The starting design is an antibody Fv modelled against the helices and a connecting loop of an XRE-family helix-turn-helix domain, from a DNA-binding transcriptional regulator of the Terrabacteria group. All structures and binding outcomes here are computer predictions, not measurements.

Target: MNNSLRAIRKSKGVTQAFISRELGYSYPSGYANIEMGRVKLSLHNAMKIAEILNVDVEDIFFDDELHTKGKKNNSA

Starting design: VH: QVQLVQSGAEVKKPGASVKVSCKAFGYNLILRSIHWVRQAPGQGLEWVGWIRFYNGNTNYAQKFQGRVTMTRDTSISTAYMELSRLRSDDTAVYYCARPGLLDDPGHIWGQGTMVTVSS VL: DIQMTQSPSSVSASVGDRVTIACRASESVSFWFNWYQQRPGKAPQLLIYAASNLKSGVPSRFSGSGSGTDFTLTINSLQPEDFATYYCQQTFSDPYTFGGGTKLEIK

Predicted complex (target, then binder):
């Protein structure tokens, strides 16, 4: 589960379906599986997601370590 | 020690252009953005725009569209901001800043570059 | 553009006082919100990120609260070094607008 990515997406008011479509998936589960950790987040997808969410790549690509302190609102 | 070092003060006439540099020491900017912020004497802070280091993409505040150009040279970890068709109300200190990450809040600001536009 | 309305524009206070500075966004910015301190002649420095998180090295007498549109910076027990100008900034959407600033002066 990528909790930082989920918190960032929710804070930006962006749906999983929207990101999934922007990444070229036919169904919302394409992105949802990345956010849940079922599919590994590639650097290529991280760059696209960072553009969609308007954040630096390192906020979402290097932020899924268990000891990483994320945003207090949704990742705490 | 990570720091951003900016080029020195500039005095320009109206209508000219200025290019300010911002070099990172002790740090690789490749997956980061650099933001530019200005402050006119005695005034508040005004966001100018950002540049993504890895791809060179930019976004500028509307008031600077068409007059500002931000570039970078990844080989020397340096960002640039060029402002053209200068007017007296462009007189300000121009700062570059590297935002921190959400779980690593090491925001770093350059020392500022005074740009004076006078006839 | 999201407008950031900061109040008051200036405050006179004494060492030891408690000061509260407010900032209101014209539309929701969630937690994408920072507070900065700027001493005369110096670059701004981050105090609070993501609305309520204290940057490492900032004294615990500083605190931030709020979410969405209404945000507050509180300084408990003012020290001489706290007399500076404070700015809020939203980082939710471009342009990343700042508040007008609050100058904190010694009474």
């Amino acid at each position: 589960m990528n909790n930082s990515l989920r918190a960032i997406r929710k804070s930006k008011g962006v749906t999983q379906a929207f990101i999934s479509r922007e990444l070229g998936y036919s169904y919302p589960s394409g992105y949802a599986n990345i956010e849940m950790g079922r599919v590994k987040l590639s650097l290529h997808n991280a760059m696209k997601i960072a553009e969609i969410l308007n954040v630096d790549v390192e906020d979402i690509f290097f932020d899924d370590e268990l000891h990483t302190k994320g945003k207090k609102n949704n990742s705490a | 020690q990570v720091q951003l070092v900016q080029s020195g003060a500039e005095v320009k006439k109206p209508g000219a252009s200025v290019k300010v540099s911002c070099k990172a020491f002790g740090y690789n900017l490749i997956l980061r953005s650099i933001h530019w912020v200005r402050q006119a004497p005695g005034q508040g802070l005004e966001w100018v725009g950002w540049i993504r280091f890895y791809n060179g993409n930019t976004n500028y505040a509307q008031k600077f569209q068409g007059r500002v150009t931000m570039t970078r040279d990844t080989s020397i970890s340096t960002a640039y901001m060029e402002l053209s068709r200068l007017r007296s109300d462009d007189t300000a200190v121009y700062y570059c800043a590297r935002p921190g990450l959400l779980d690593d809040p090491g925001h770093i600001w350059g020392q500022g570059t005074m740009v004076t536009v006078s006839s | 553009d999201i407008q950031m309305t900061q109040s008051p524009s200036s405050v006179s206070a004494s060492v030891g006082d408690r000061v509260t500075i407010a900032c209101r966004a014209s539309e929701s910015v969630s937690f994408w919100f920072n507070w900065y301190q700027q001493r005369p002649g110096k670059a701004p420095q981050l105090l609070i990120y993501a609305a309520s998180n204290l940057k490492s090295g900032v004294p615990s007498r500083f605190s931030g609260s709020g979410s969405g549109t209404d945000f507050t910076l509180t300084i408990n027990s003012l020290q001489p070094e706290d007399f500076a100008t404070y700015y809020c900034q939203q980082t939710f959407s471009d342009p990343y607008t700042f508040g007008g600033g609050t100058k904190l002066e010694i009474k």

Numbering is sequential along each chain. Antibody residues carry VH or VL, and all others belong to the target. VH Ser33 and VH Arg52 engage Asp56 in the loop, VH Arg32 pairs with Glu58, and VH Tyr54 lies against Met47. The light chain sits around Ser11 and Lys12.

Trial 1 combines VH p.Arg52Phe and VH p.Tyr54Asn in CDR-H2. The arginine bonds to Asn54 and Asp56, while the tyrosine covers Met47 and Val57 and hydrogen-bonds to Glu51. The pair is predicted to weaken binding greatly. No reliable pose emerges. Losing both charge pairing and aromatic packing is a plausible cause, but the mutations cannot be judged separately.

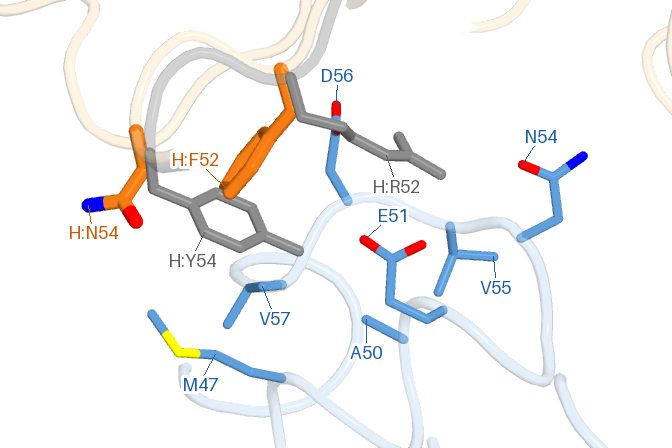
VH p.Arg52Phe and VH p.Tyr54Asn overlaid on the earlier pose, with old side chains gray, new ones orange, and target residues including Met47, Glu51 and Asp56 blue. Throughout, dashed lines are the polar contacts of just the one model drawn; the text follows the consensus of the predictions, so the two can differ.

Trial 2 makes VH p.Tyr27His in CDR-H1, where the tyrosine only grazes Glu58. Binding is expected to fall sharply relative to the running best, still the starting design. The variant has no convincing placement. So slight a contact hardly explains this, though the tyrosine may support the loop's shape.

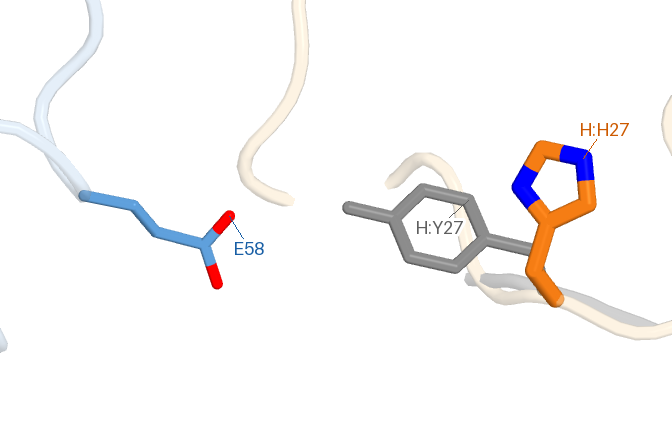
VH p.Tyr27His overlaid on the earlier pose beside Glu58.

Trial 3 tests VL p.Phe92Asn in CDR-L3, at a residue that rests against Lys12 and hydrogen-bonds to it through the antibody backbone. The variant is the weaker predicted binder. Its pose is uncertain, but a small polar amide probably covers lysine's hydrocarbon stem poorly.

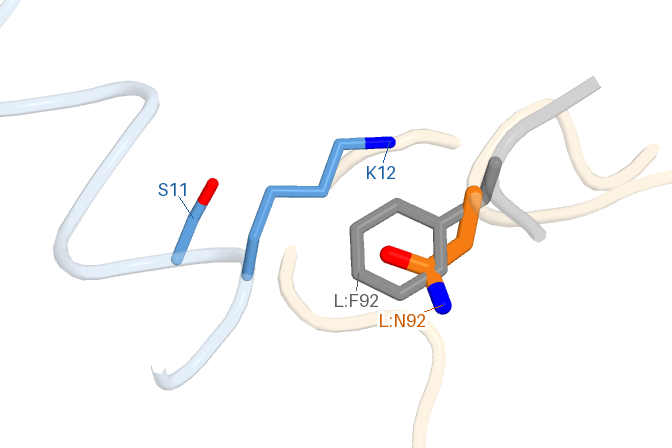
VL p.Phe92Asn with Ser11 and Lys12.

Trial 4 introduces VL p.Trp32Leu in CDR-L1. The tryptophan touches Ile8, Lys12 and Val55 and hydrogen-bonds to Ser11. Predicted binding is stronger, and this becomes the running best. Leucine touches only Ser11, but the pose shifts: VH Leu101 reaches Val55, VH Leu102 reaches Ser4, and VL Phe31 meets Ala7. Removing the bulky ring may let CDR-H3 settle against the target.

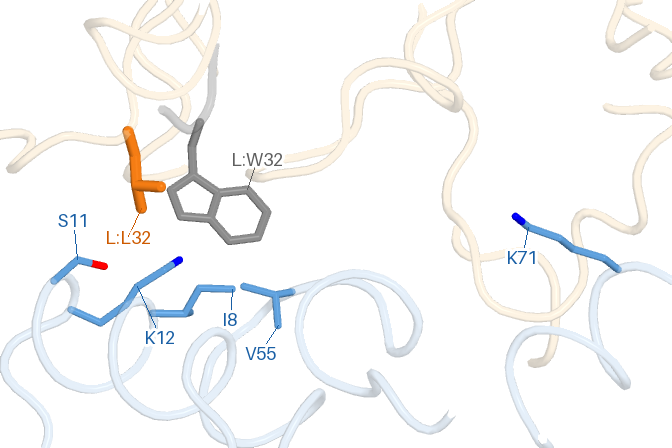
VL p.Trp32Leu among Ile8, Ser11, Lys12 and Val55.

Trial 5 makes VL p.Phe31Ile next door, replacing a ring that lies against Ala7 and Ser11. The mutation strengthens modelled binding and is carried forward. Isoleucine merely brushes Ser11, while VL Ser30 gains a hydrogen bond to that residue's backbone, VL Leu32 meets Lys12, and VH Leu102 moves from Ser4 to Ala7. Again, a smaller side chain seems to help its neighbours fit.

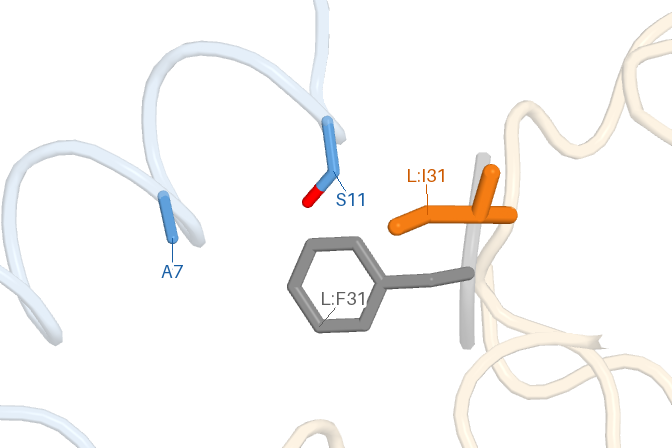
VL p.Phe31Ile with Ala7 and Ser11.

Trial 6 pairs VH p.Leu31Phe with VH p.Arg32Lys in CDR-H1. The leucine bonds backbone to backbone with Val57 and Glu58 and also touches Phe61 and Leu66. The arginine forms salt bridges with Glu58 and Asp59. Binding is expected to decrease relative to the running best. Phenylalanine keeps the backbone bonds and reaches Leu43, but lysine, though still against Asp56 and Glu58, makes neither bridge. Positive charge alone may not replace arginine's reach and hydrogen-bonding geometry.

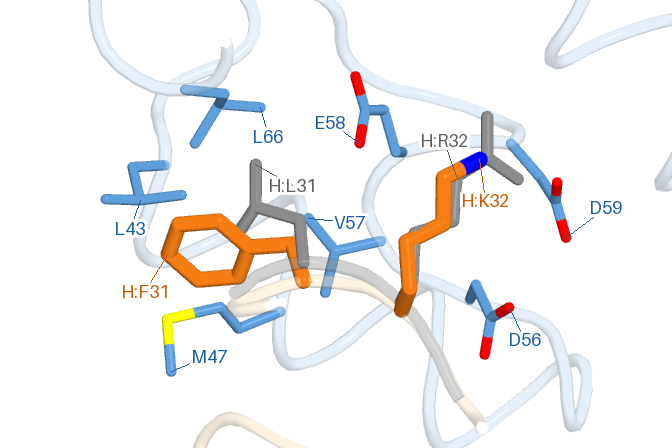
VH p.Leu31Phe and VH p.Arg32Lys near Leu43, Val57, Glu58 and Asp59.

Trial 7 changes the same leucine with VH p.Leu31Gln and adds VH p.Leu101Phe, at a CDR-H3 residue touching Val55 and Asp59. This variant is computed to be a much weaker binder, and it cannot be placed with confidence. Glutamine may suit the hydrophobic patch poorly, phenylalanine may crowd Val55, or both.

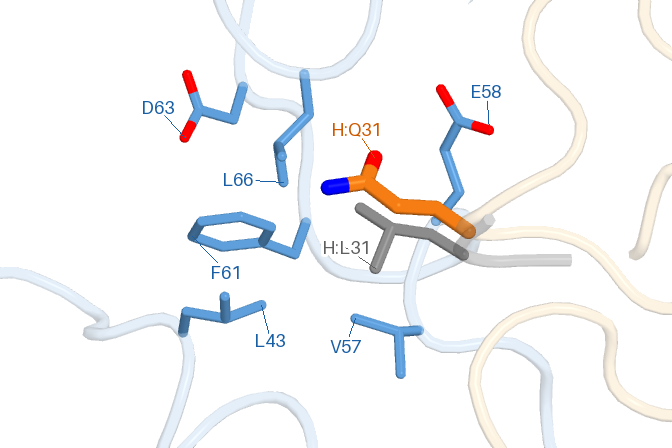
VH p.Leu31Gln overlaid on the earlier pose near Val57, Glu58, Phe61 and Leu66.

Trial 8 tests VH p.Asn55Thr in CDR-H2, where the asparagine has marginal contact with Glu51. Modelled binding is weaker. Threonine finds no lasting contact, VH Tyr54 loses Met47, and VH Leu31 loses Phe61. Asparagine tolerates turn conformations that branched threonine disfavors, so loop shape could be responsible.

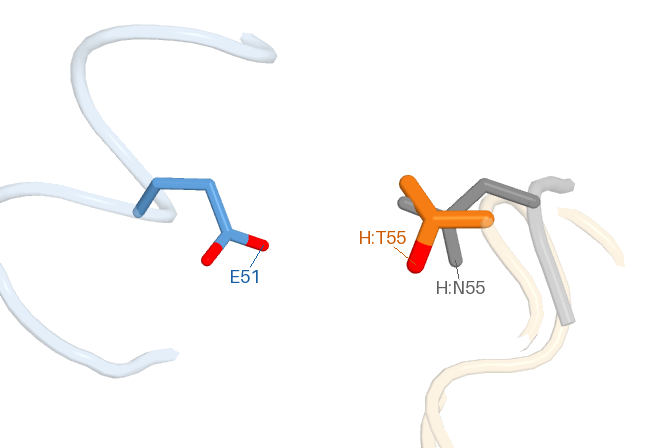
VH p.Asn55Thr beside Glu51.

Trial 9 reverses a CDR-L3 charge with VL p.Asp94Arg. In the running best, the aspartate just skims Asn54. The mutation is predicted to weaken binding severely and leaves no dependable pose. That faint contact explains little, although a long cation might be awkward near the heavy chain's arginines.

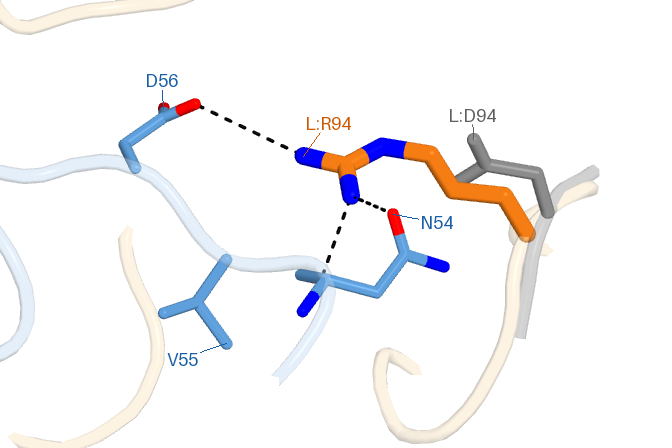
VL p.Asp94Arg with Asn54, Val55 and Asp56.

Trial 10 combines VH p.Pro105Lys in CDR-H3 and VL p.Ser93Ala in CDR-L3. Neither original residue contacts the target consistently. Binding is expected to increase, and both mutations join the running best. The new residues also lack steady contacts, but the pose shifts: VH Arg98 forms salt bridges with Asp56 and Asp59, and VH Leu102 reaches Phe62. Meanwhile VH Tyr27 lets go of Glu58 and His67, and VH Asn28 of Leu66. The benefit looks indirect, perhaps through loop conformation, and cannot be assigned to either mutation.

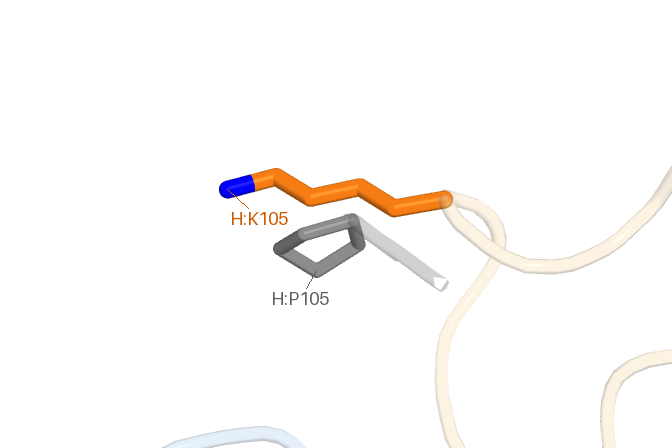
VH p.Pro105Lys, with no target residue near enough to draw.

Trial 11 takes VH p.Leu31Phe alone. The leucine now rests on Val57 and retains its backbone bonds to Val57 and Glu58. The variant is predicted to be neither clearly stronger nor weaker, so leucine stays. Phenylalanine preserves those contacts and adds Leu43 without evident benefit. This points toward VH p.Arg32Lys as the liability in trial 6, although the background has since changed.

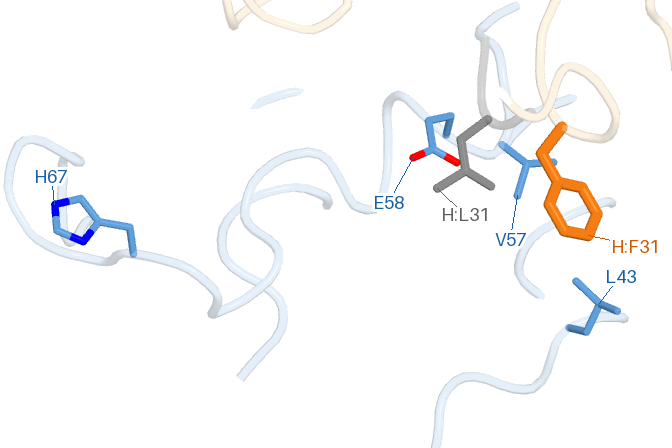
VH p.Leu31Phe with Leu43, Val57 and Glu58.

Trial 12 introduces VH p.Ser33Arg and VL p.Ser30Arg. The VH serine hydrogen-bonds to Asp56, and the VL serine to the backbone of Ser11. Computed binding is stronger, and both are kept. VH Arg33 retains the backbone bond to Asp56, adds a salt bridge to it, lies along Val55, and bonds to the side chain and backbone of Asn54. VL Arg30 reaches Gly13 and the backbone of Lys10. VH Asn55 gains a bond to Glu51, while VH Arg52 gives up its bonds to Glu51, Asn54 and Asp56. VH Arg33 appears to take over the target loop, though either mutation could supply the gain.

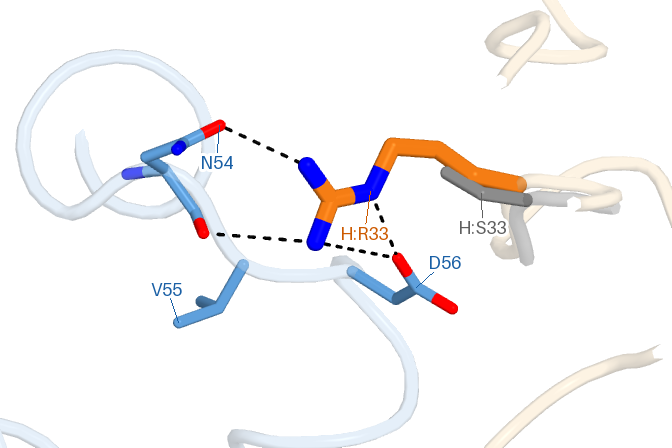
VH p.Ser33Arg with Asn54, Val55 and Asp56.

Trial 13 makes VL p.Arg30Gln and VL p.Ile31Gln, replacing the arginine at Lys10 and Gly13 and the isoleucine beside Ser11. Together they weaken predicted binding. Both glutamines touch only Ser11, VL Gln31 very lightly. Losing arginine's reach to the end of the helix may matter, but the other substitution could contribute.

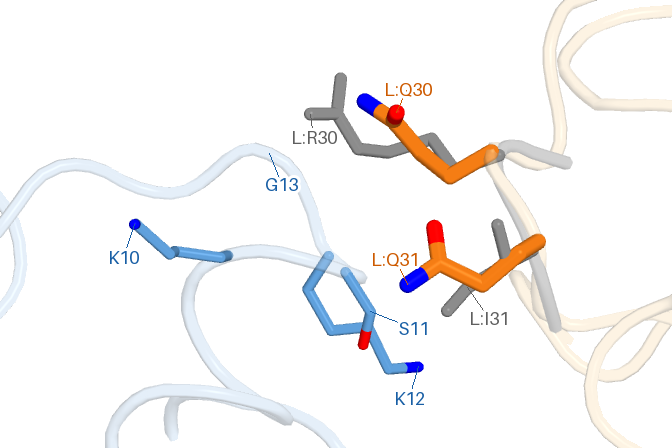
VL p.Arg30Gln and VL p.Ile31Gln beside Lys10 through Gly13.

Trial 14 combines VH p.Leu31Phe, at the Val57 contact, with VL p.Phe92Leu, at the Lys12 contact. Binding is expected to stay about level with the running best, and neither is adopted. VH Phe31 adds Leu43 and Met47, VL Leu92 keeps both the packing and the backbone bond to Lys12, and VL Arg30 also meets Lys12. Set beside the asparagine in trial 3, this suggests that VL position 92 needs hydrophobic character more than a ring.

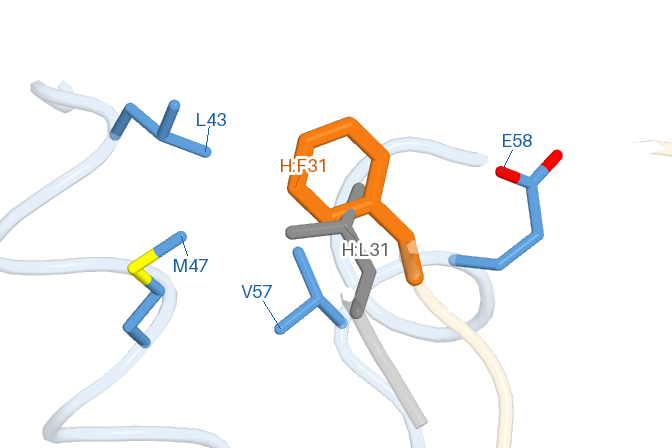
VH p.Leu31Phe with Leu43, Met47, Val57 and Glu58.

Trial 15 pairs VH p.Arg98His with VL p.Leu32Arg. The original arginine bridges Asp56 and Asp59, and the leucine sits against Ser11 and Lys12. The variant is the weaker binder in the prediction. Histidine makes no persistent contact, and VH Leu101 loses Val55. VL Arg32 hydrogen-bonds to Ser11 but brings positive charge close to Lys12. Lost attraction and new repulsion are both plausible costs.

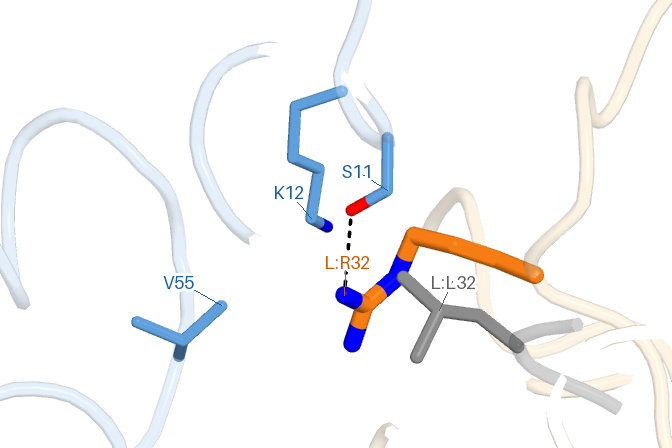
VL p.Leu32Arg with Ser11, Lys12 and Val55.

Trial 16 tests VH p.Arg52Leu, at a residue whose remaining contact is a hydrogen bond to the Val55 backbone. Predicted binding is weaker. Leucine does not engage the target, VH Asn55 loses its bond to Glu51, and VH Leu31 its backbone bond to Glu58. The arginine may hold this region in register, which would also fit trial 1.

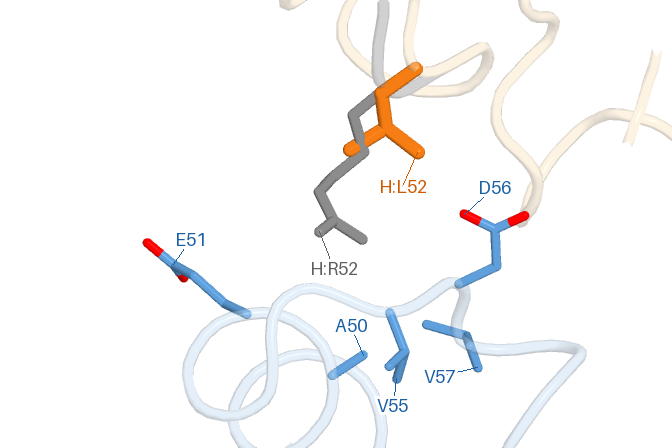
VH p.Arg52Leu near Glu51, Val55 and Asp56.

Trial 17 makes VL p.Asp94Ala, where the aspartate now hydrogen-bonds to Asn54. The mutation weakens computed binding. Alanine loses that contact, the VH Arg98 salt bridges disappear, and VL Phe92 loses its bond to Lys12. New contacts from VH Arg52 to Glu51 and VL Arg30 to Ser11 apparently do not compensate. Since arginine also fares poorly here, a short acidic side chain probably helps position the Fv.

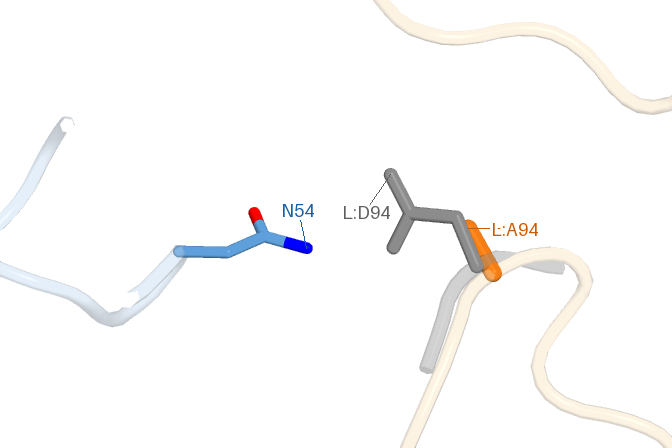
VL p.Asp94Ala beside Asn54.

Trial 18 combines VH p.Arg33Val and VH p.Asp103Met. The arginine spans Asn54 through Asp56, and the CDR-H3 aspartate touches Phe62. Binding is expected to decrease relative to the running best. In a shifted pose, valine only rests against Asp56, while methionine touches Glu58 and Phe62. VH Leu31 gains Leu43 and Met47 but loses its backbone bond to Glu58, and VH Asn55 loses its bond to Glu51. The added packing probably fails to replace the polar network, though neither mutation is isolated.

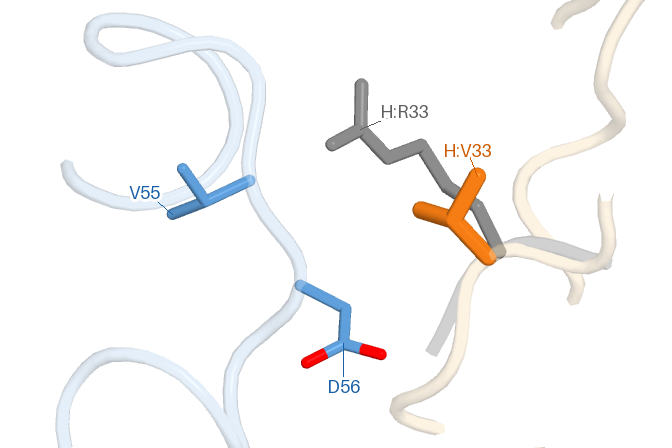
VH p.Arg33Val with Val55 and Asp56, the earlier binder overlaid on the new pose.

The overall best is the design from trial 12, which has a confidently modelled interface and far stronger predicted binding than the start. It carries VH p.Ser33Arg, VH p.Pro105Lys, VL p.Ser30Arg, VL p.Phe31Ile, VL p.Trp32Leu and VL p.Ser93Ala.

Final design: VH: QVQLVQSGAEVKKPGASVKVSCKAFGYNLILRRIHWVRQAPGQGLEWVGWIRFYNGNTNYAQKFQGRVTMTRDTSISTAYMELSRLRSDDTAVYYCARPGLLDDKGHIWGQGTMVTVSS VL: DIQMTQSPSSVSASVGDRVTIACRASESVRILFNWYQQRPGKAPQLLIYAASNLKSGVPSRFSGSGSGTDFTLTINSLQPEDFATYYCQQTFADPYTFGGGTKLEIK

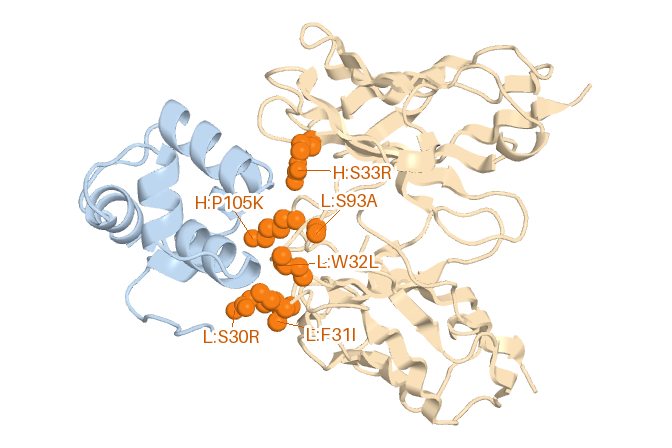
The whole final complex, with the target pale blue, the binder pale orange, and side chains that differ from the start as orange spheres.

Against this target, the predictions favor arginines facing the acidic stretch: VH Arg33 at Asp56, VH Arg32 at Glu58, and VH Arg98 at Asp56 and Asp59. Hydrogen bonds surround them, from VH Arg52 to the Val55 backbone, VL Asp94 to Asn54, VH Tyr54 and VH Asn55 to Glu51, and the backbone of VH position 31 to Val57 and Glu58.

For packing, they favor VH Leu101 and VH Leu102 across Ile8, Val55 and Phe62, with medium aliphatic side chains at VL positions 31 and 32. Leucine or phenylalanine appears acceptable at VH position 31 and VL position 92, and arginine at VL position 30 reaches the Lys10 backbone.

They argue against bulky rings at VL positions 31 and 32, and against casually replacing lightly contacting residues such as VH Tyr27, VH Asn55 and VL Asp94. With less certainty, because much of the evidence comes from paired mutations, they also disfavor shortening the interface arginines, putting polar amides at hydrophobic contacts, and placing a positive charge at VL position 32 beside Lys12.